# Fitting a helical minibinder to an archaeal Holliday junction resolvase

A tryptophan, with its broad indole ring, marks one side of a hydrophobic site on this archaeal Holliday junction resolvase, an enzyme that cuts four-way DNA junctions. The binder was a 70-residue helical miniprotein. Every structure and ranking here came from a prediction model, and none from the laboratory.

Target sequence: MGKLKRGIAEEYLYKNKLQKSGNFVFRVAGSLSPADLIVVTKDKVKFIQVKYTKKKCYYFSRFDIEEWKNLKKLKEWNPNIEIEFVIIFKRGMGKKPRIVILRPSVDELPKKVEIPKD

Starting binder: MTREEFRKEFKELGDKLLDVVKDPKLRKELEDMFKGLFEESENGNKENVLIVFEFLAKRVKKKIKKQKKR

This is the structural model for those sequences.
Amino acid sequence: MGKLKRGIAEEYLYKNKLQKSGNFVFRVAGSLSPADLIVVTKDKVKFIQVKYTKKKCYYFSRFDIEEWKNLKKLKEWNPNIEIEFVIIFKRGMGKKPRIVILRPSVDELPKKVEIPKD
Amino acid sequence: MTREEFRKEFKELGDKLLDVVKDPKLRKELEDMFKGLFEESENGNKENVLIVFEFLAKRVKKKIKKQKKR
Repeated sequence: MGKLKRGIAEEYLYKNKLQKSGNFVFRVAGSLSPADLIVVTKDKVKFIQVKYTKKKCYYFSRFDIEEWKNLKKLKEWNPNIEIEFVIIFKRGMGKKPRIVILRPSVDELPKKVEIPKD
Repeated sequence: MTREEFRKEFKELGDKLLDVVKDPKLRKELEDMFKGLFEESENGNKENVLIVFEFLAKRVKKKIKKQKKR
């Protein structure tokens, strides 16, 4: 029996945040979707991949790059589809996480994303 | 299309997809997703719900093709 996958709690917290804003959100089994979350808003269907780190910098792997490419293909299905990579930086107990959202207008993922400063 | 007609058609399409899914865990997950999608469509967002349904249907068909090749 292994430990729970890190980042699952952050996915659920982000899902709950989106639901409180009035969006229909559900998690998708990885075998069915390259995205972790699907969000139905009034205007758009968002396919969201959530990444998590306790560090102050997130480095994108080759796997992340492949996921990004696969998600971008979904935009060809319907103009109402949007794609997001959401990077959640956990700051420790009692502190609010910092969040970076990357959207399809970015042609390539950067090598890294640093934790945002307020 | 009336509310009742949409409900019947959505259920029939969902049931057809579920009938081809052999994995009980995947079948249950799809049932839960289809129920949630149907409930959201009753809140007036039918177009975007159908986009998600069509996406899931295509992914199920693709997954079934991979299972037959194994």

The tryptophan, Trp77, shared a target helix with Leu74, while target strands supplied Phe24, Phe26, Ile38, Val45 and Phe47, and a loop supplied Leu32. The binder met them with its second and third helices. Each design was compared with the baseline, the highest-ranked sequence up to that point. All mutations were in the binder.

## 1. M33L, G44V and L56F

This design ranked far below the starting baseline. The binder's Met33 had rested on target Phe26, Leu56 had grazed target Val28, and loop residue Gly44 had no stable partner. The model could not place the variant reliably, leaving the cause open.

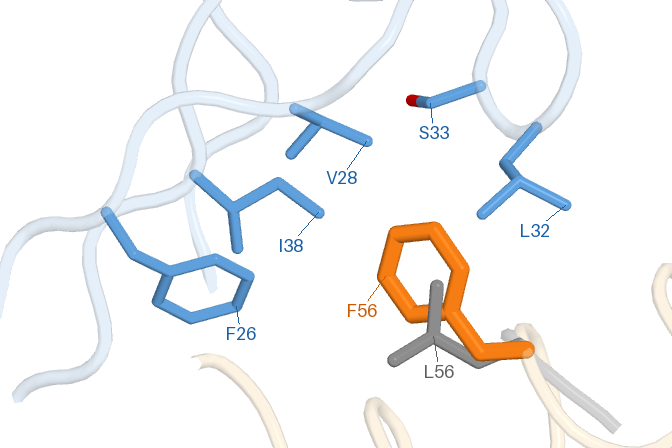
L56F near target Phe26, Val28 and Leu32, with the old side chain gray, the new one orange and target residues blue. Each close-up shows one of several predicted models, with close polar atoms joined by dashes; the text goes by what most predictions agree on, which may be fewer bonds.

## 2. L30I and R59V

The pair was predicted to bind much worse, with no dependable pose. Binder Leu30 and Arg59 had both touched target Leu32, and the arginine also hydrogen-bonded to its backbone. Valine's short side chain could not make that bond and may have lacked the reach to compensate.

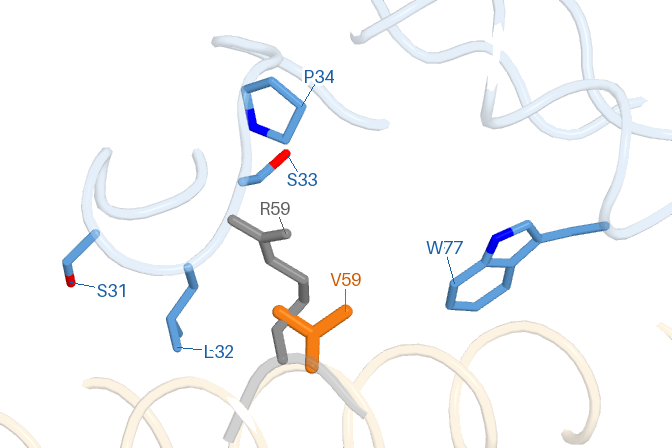
R59V, overlaid on the earlier pose, with target Ser31, Leu32 and Trp77.

## 3. E29K, L37R and I51S

The ranking fell steeply. Binder Glu29 had been peripheral, but Leu37 had covered target Phe24 and Phe26, and Ile51 had met target Val45, Asn78 and Ile81. Polar replacements plausibly suited these largely nonpolar patches poorly, although the pose was too uncertain to tell.

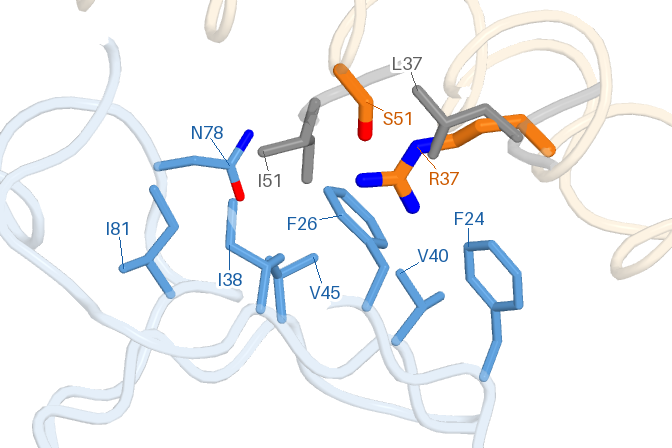
I51S and L37R, overlaid on the earlier pose, with target Phe24, Phe26, Val45 and Ile81.

## 4. L26E, L37M and N45F

These mutations ranked far lower, and docking became unreliable. They put a charge where binder Leu26 had met target Leu32, changed the side chain over target Phe24 and Phe26, and removed the amide of Asn45, which had hydrogen-bonded to the backbone of target Thr41. Any of these could have mattered.

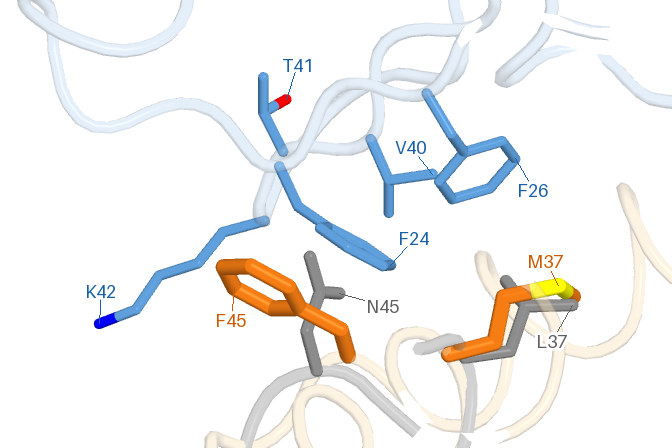
N45F and L37M near target Phe24, Phe26 and Thr41.

## 5. M33F, I51Y and V52M

Predicted binding was much worse. Binder Met33 and Val52 had shared target Phe26, with Val52 and Ile51 both touching target Val45. All three side chains grew, so crowding was a possible cause, but no trustworthy complex emerged to show it.

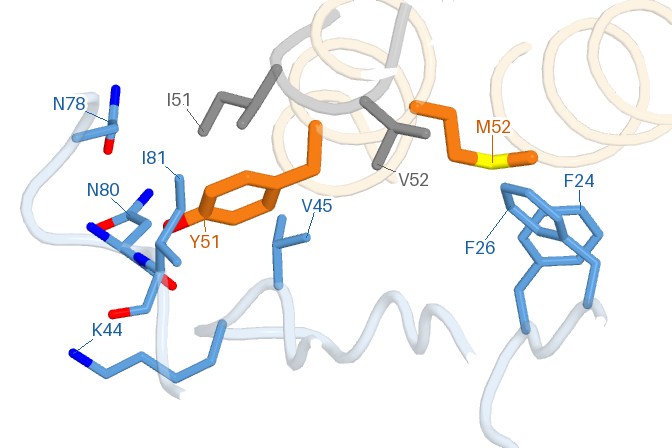
V52M and I51Y, overlaid on the earlier pose, with target Phe26, Val45 and Ile81.

## 6. L26V, F55Q and R59E

The design dropped far beneath the baseline and had no settled pose. Binder Phe55 had nestled among target Ser33, Ile38, Phe47, Leu74 and Trp77, a hydrophobic setting probably ill suited to glutamine. The other mutations shortened one partner of target Leu32 and reversed the charge of another.

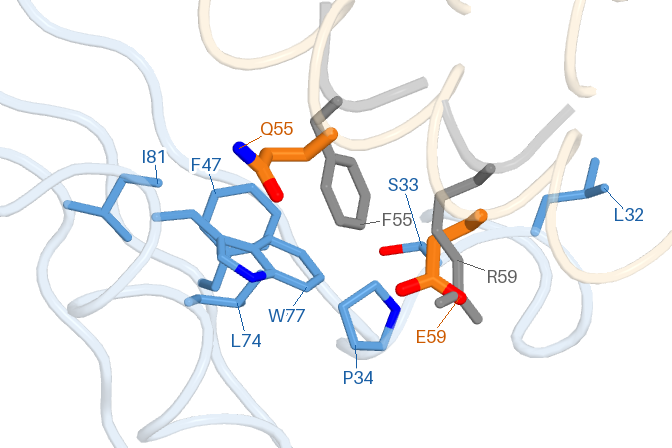
F55Q and R59E with target Leu32, Phe47, Leu74 and Trp77.

## 7. G36N, N45Q and L56F

A much lower ranking followed, without a credible pose. Binder Gly36 and Leu56 had only skimmed target Phe24 and Val28, respectively, and both became bulkier. Lengthening Asn45 may also have misaligned its hydrogen bond to the backbone of target Thr41.

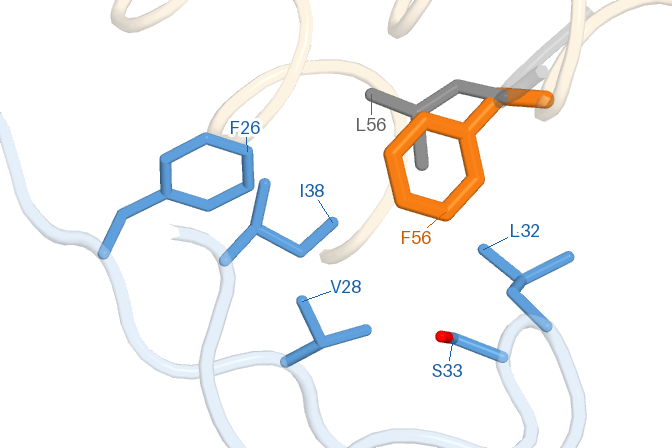
L56F beside target Phe26, Val28 and Leu32.

## 8. K22I and K58R

The ranking was essentially unchanged, so the baseline stayed. Binder position 22 had no lasting target contact with either residue. Arg58 lay against target Trp77 as lysine had, consistent with both being long, cationic side chains that suit an aromatic ring. Binder Phe55 gained target Pro34 and Leu56 gained target Phe26, without evident benefit.

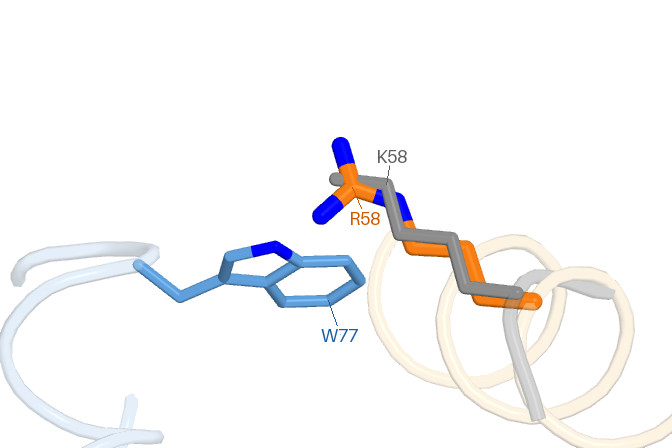
K58R beside target Trp77.

## 9. E40I, V52E and E54K

This variant was predicted to bind far worse and could not be docked with confidence. Binder Glu40 had touched target Phe24, and Glu54 had brushed target Trp77. V52E was the likeliest liability, since it introduced a carboxylate where valine had sat among target Phe26, Ile38 and Val45.

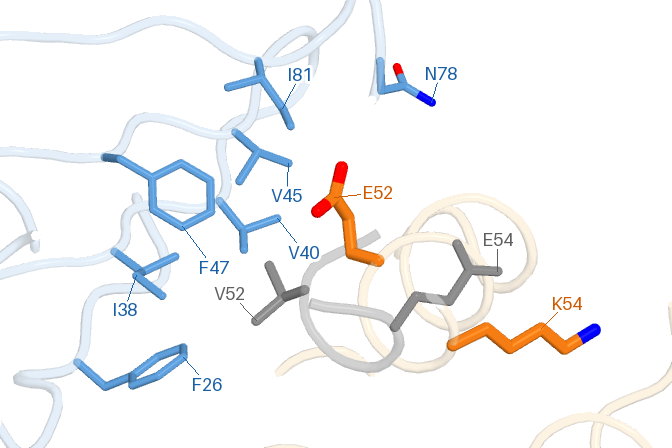
V52E and E54K, overlaid on the earlier pose, with target Phe26, Ile38 and Val45.

## 10. N48M, R59F and K63T

The design ranked lower. Binder Met48 touched target Asp43, Lys44, Val45 and Asn80 but gave up asparagine's hydrogen bonds to Asn80 and the Thr41 backbone. Phe59 spread along the target loop from Ser31 to Pro34, losing the bond to the Leu32 backbone, while Thr63 gained one to the Ser31 backbone. Binder Phe55 traded target Ile38 for Pro34. The wider contact apparently did not repay the losses.

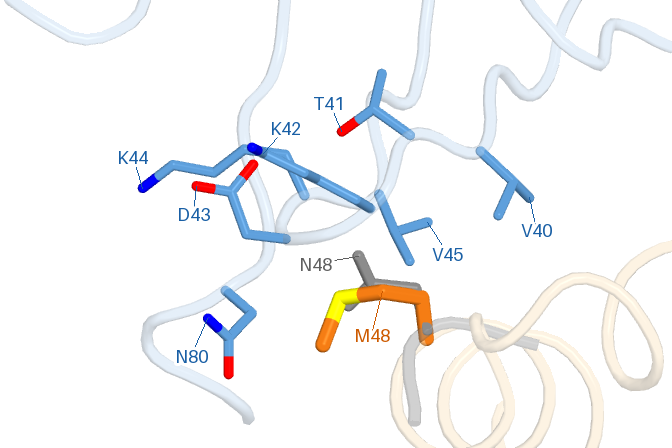
N48M with target Thr41, Lys44, Val45 and Asn80.

## 11. M33G, V52F and R59E

The combination ranked far lower and yielded no reliable complex. Glycine removed the binder's Met33 side chain from target Phe26 and may have loosened the second helix. Phenylalanine may have overfilled valine's place by target Ile38 and Val45, while glutamate could not donate arginine's hydrogen bond to target Leu32.

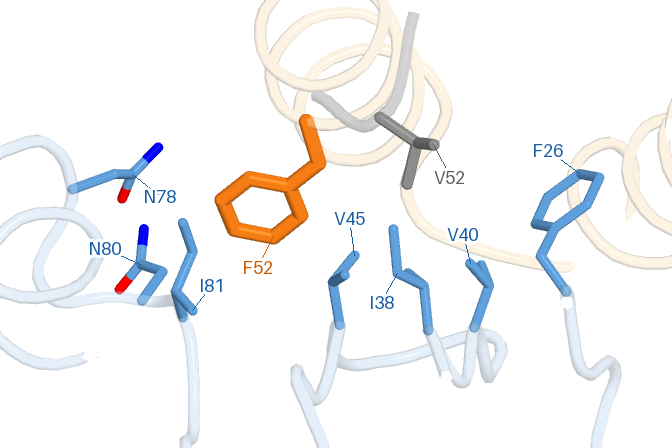
V52F among target Phe26, Ile38 and Val45.

## 12. L37I, E54K and K63R

Predicted binding worsened sharply, and the pose became uncertain. Binder Leu37 had lain on target Phe24 and Phe26, whereas Glu54 only grazed target Trp77 and Lys63 target Ser31 and Leu32. Two conservative changes and a peripheral charge reversal offered no clear explanation.

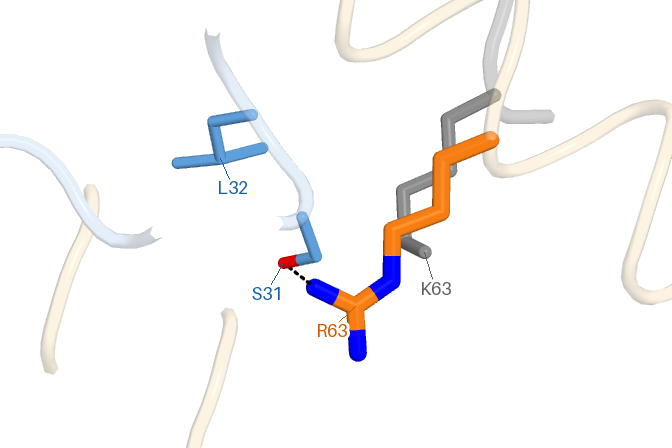
K63R near target Ser31 and Leu32.

## 13. G44V and L56F

Together these ranked far below the baseline, again without a secure pose. This was design 1 without M33L, so that mutation was not needed for the collapse. Neither binder Gly44 nor Leu56 had made substantial target contact, and the cause remained unclear.

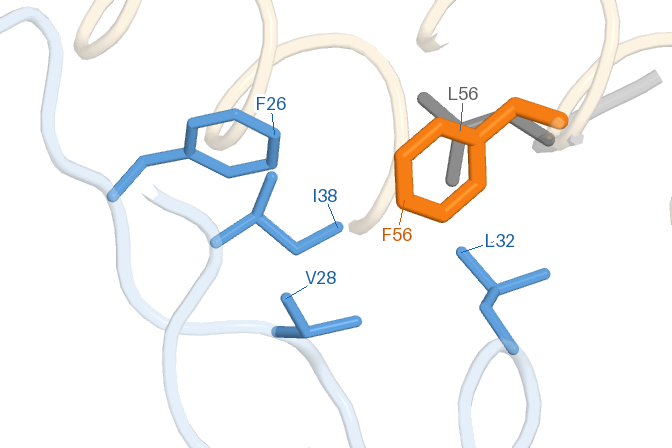
L56F with target Phe26, Val28, Leu32 and Ile38.

## 14. E29D and V52L

The model ranked this pair much lower and could not position it reliably. Binder Glu29 had scarcely reached target Ala29, so suspicion fell on position 52. Even leucine may have been too large for valine's niche among target Phe26, Ile38 and Val45.

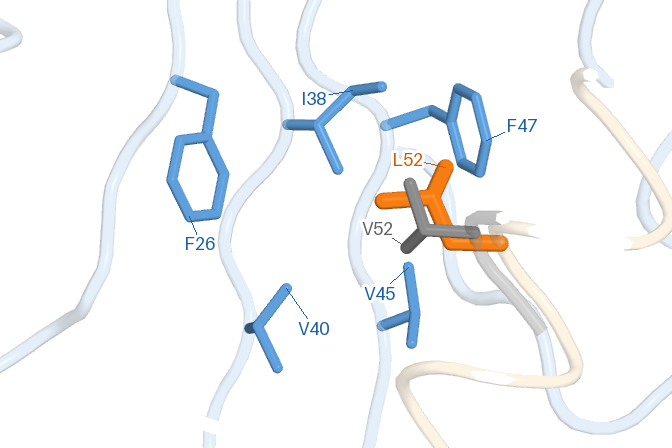
V52L among target Phe26, Ile38 and Val45.

## 15. L26W and G36F

The design was predicted to bind much worse. Large rings replaced binder Leu26, beside target Leu32, and Gly36, at the edge of target Phe24. They may have held the second helix away from the target, although no firm pose confirmed this.

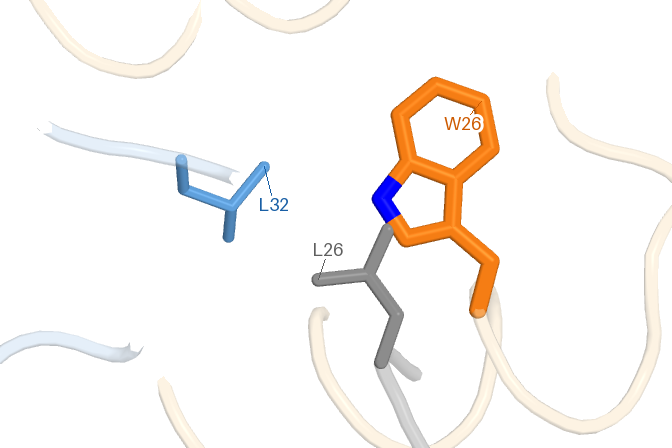
L26W beside target Leu32.

## 16. E29Q, E40A and K62E

This design ranked higher and became the baseline. Binder Gln29 still only grazed target Ala29, Ala40 kept the contact with target Phe24, and Glu62 had no consistent partner. Removing a carboxylate beside Phe24 may have helped, but no mutation could be credited alone.

Binder Asn43 now reached target Phe24, Asn48 reached target Lys44, and Glu54 displaced Lys58 as a partner of target Trp77. Binder Asn48 lost its bond to target Asn80, and Val52 left target Phe26.

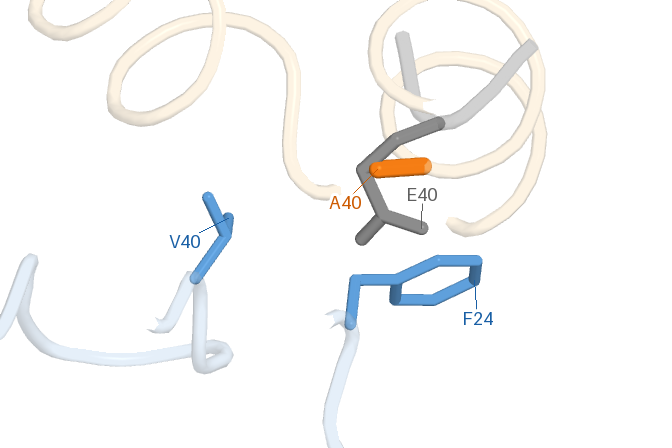
E40A near target Phe24 and Val40.

## 17. F55I, K58R and R59L

Predicted binding improved, and all three mutations were carried forward. Binder Ile55 kept target Phe47 and Trp77 and gained Ile81, but left Ser33, Pro34, Ile38 and Leu74. Leu59 gave up arginine's hydrogen bonds to the target loop, yet spanned Leu32, Ser33, Leu74 and Trp77. The smaller residue at 55 may have made room for it.

Binder Arg58 and Glu62 settled against target Trp77, and Val60 met target Leu32. Binder Glu54, Ile51 and Asn48 lost target Trp77, Ile81 and Lys44, respectively.

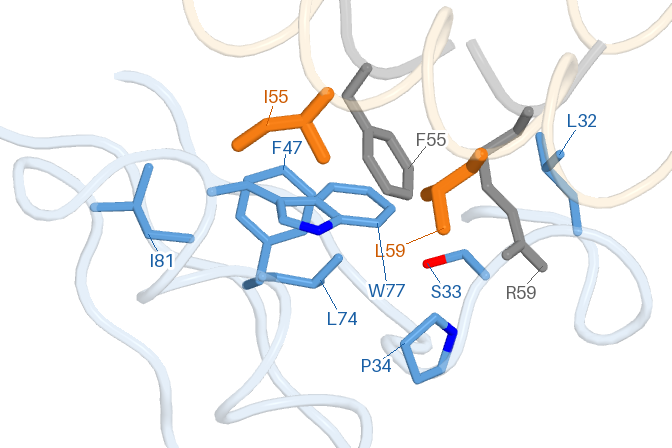
F55I and R59L with target Leu32, Phe47, Leu74 and Trp77.

## 18. N43Y and G44V

The pair ranked higher and formed the new baseline. Binder Tyr43 kept the contact with target Phe24, now ring against ring. Val44 reached target Phe24, Thr41 and Lys42, where glycine had no stable contact, so fuller coverage of Phe24 probably helped. G44V had also appeared in designs 1 and 13, suggesting that its effect depended on the surrounding sequence.

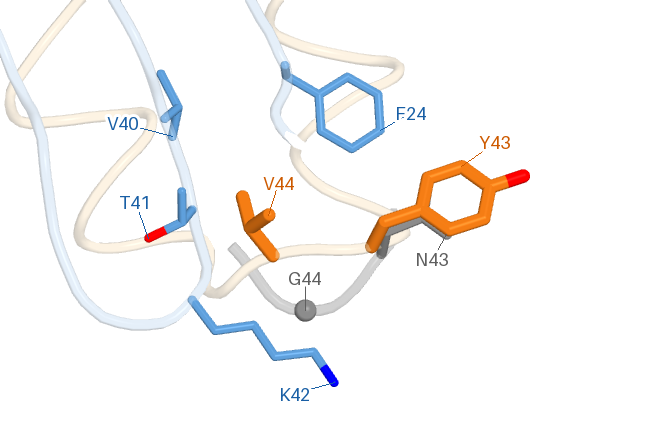
G44V and N43Y with target Phe24, Thr41 and Lys42.

## 19. M33L and L56F

The ranking held about level, and neither mutation was kept. Binder Leu33 rested on target Phe26, which methionine now only brushed, and Phe56 turned glancing contacts into firmer ones with target Val28, Leu32 and Ile38, adding Ser33. Binder Leu30 gained target Leu32 while Leu59 and Val60 lost it, perhaps cancelling the gains. L56F, present in three earlier collapses, was tolerated here.

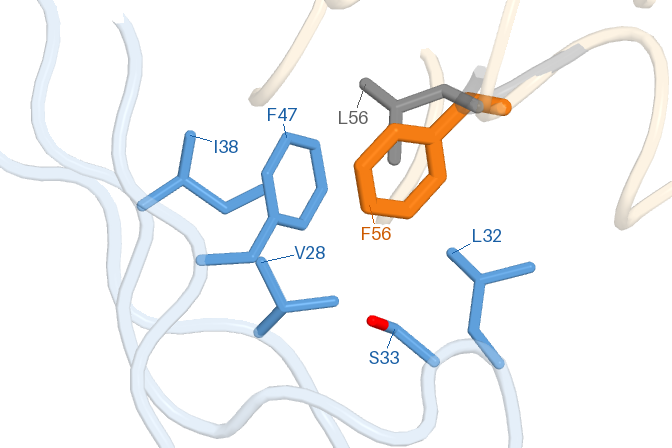
L56F with target Val28, Leu32, Ser33 and Ile38.

## What the target asked of a binder

Design 18 was the best overall, ranking far above the start with a confidently predicted interface. It carried E29Q, E40A, N43Y, G44V, F55I, K58R, R59L and K62E.

Final binder: MTREEFRKEFKELGDKLLDVVKDPKLRKQLEDMFKGLFEASEYVNKENVLIVFEILARLVKEKIKKQKKR

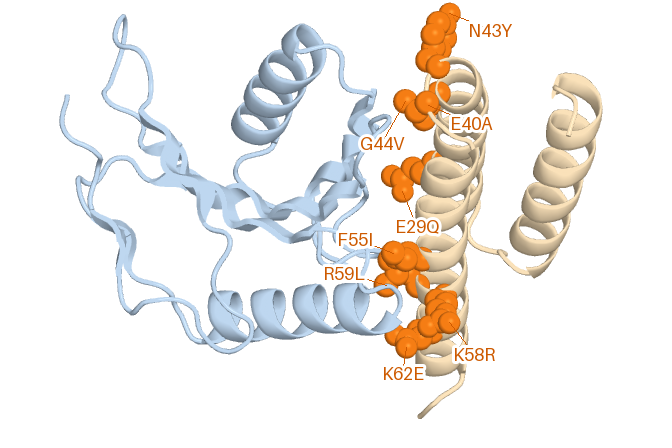
The final complex, with the target pale blue, the binder pale orange and side chains that differ from the start as orange spheres.

The predictions favored medium-sized aliphatic residues at binder positions 55 and 59, against target Leu74 and Trp77, with Ile55 also reaching Phe47 and Ile81. Binder Arg58 and Glu62 flanked the tryptophan, and in the final model Glu62 formed a salt bridge with target Lys73. Target Phe24 suited a small residue at binder position 40, an aromatic at 43 and valine at 44.

The favored design also kept nonpolar binder residues at Leu26 and Val60 against target Leu32, Leu37 against target Phe26, Ile51 against target Asn78, and Val52 against target Ile38 and Val45. At the edges, binder Asn48 hydrogen-bonded to the backbone of target Thr41 and Lys42, and Lys63 to that of target Ser31.

Because mutations came in groups, the warnings were inferences. The predictions disfavored charged or polar replacements at binder positions 26, 37, 51, 52 and 55, glutamate at 59, and anything larger than valine at 52.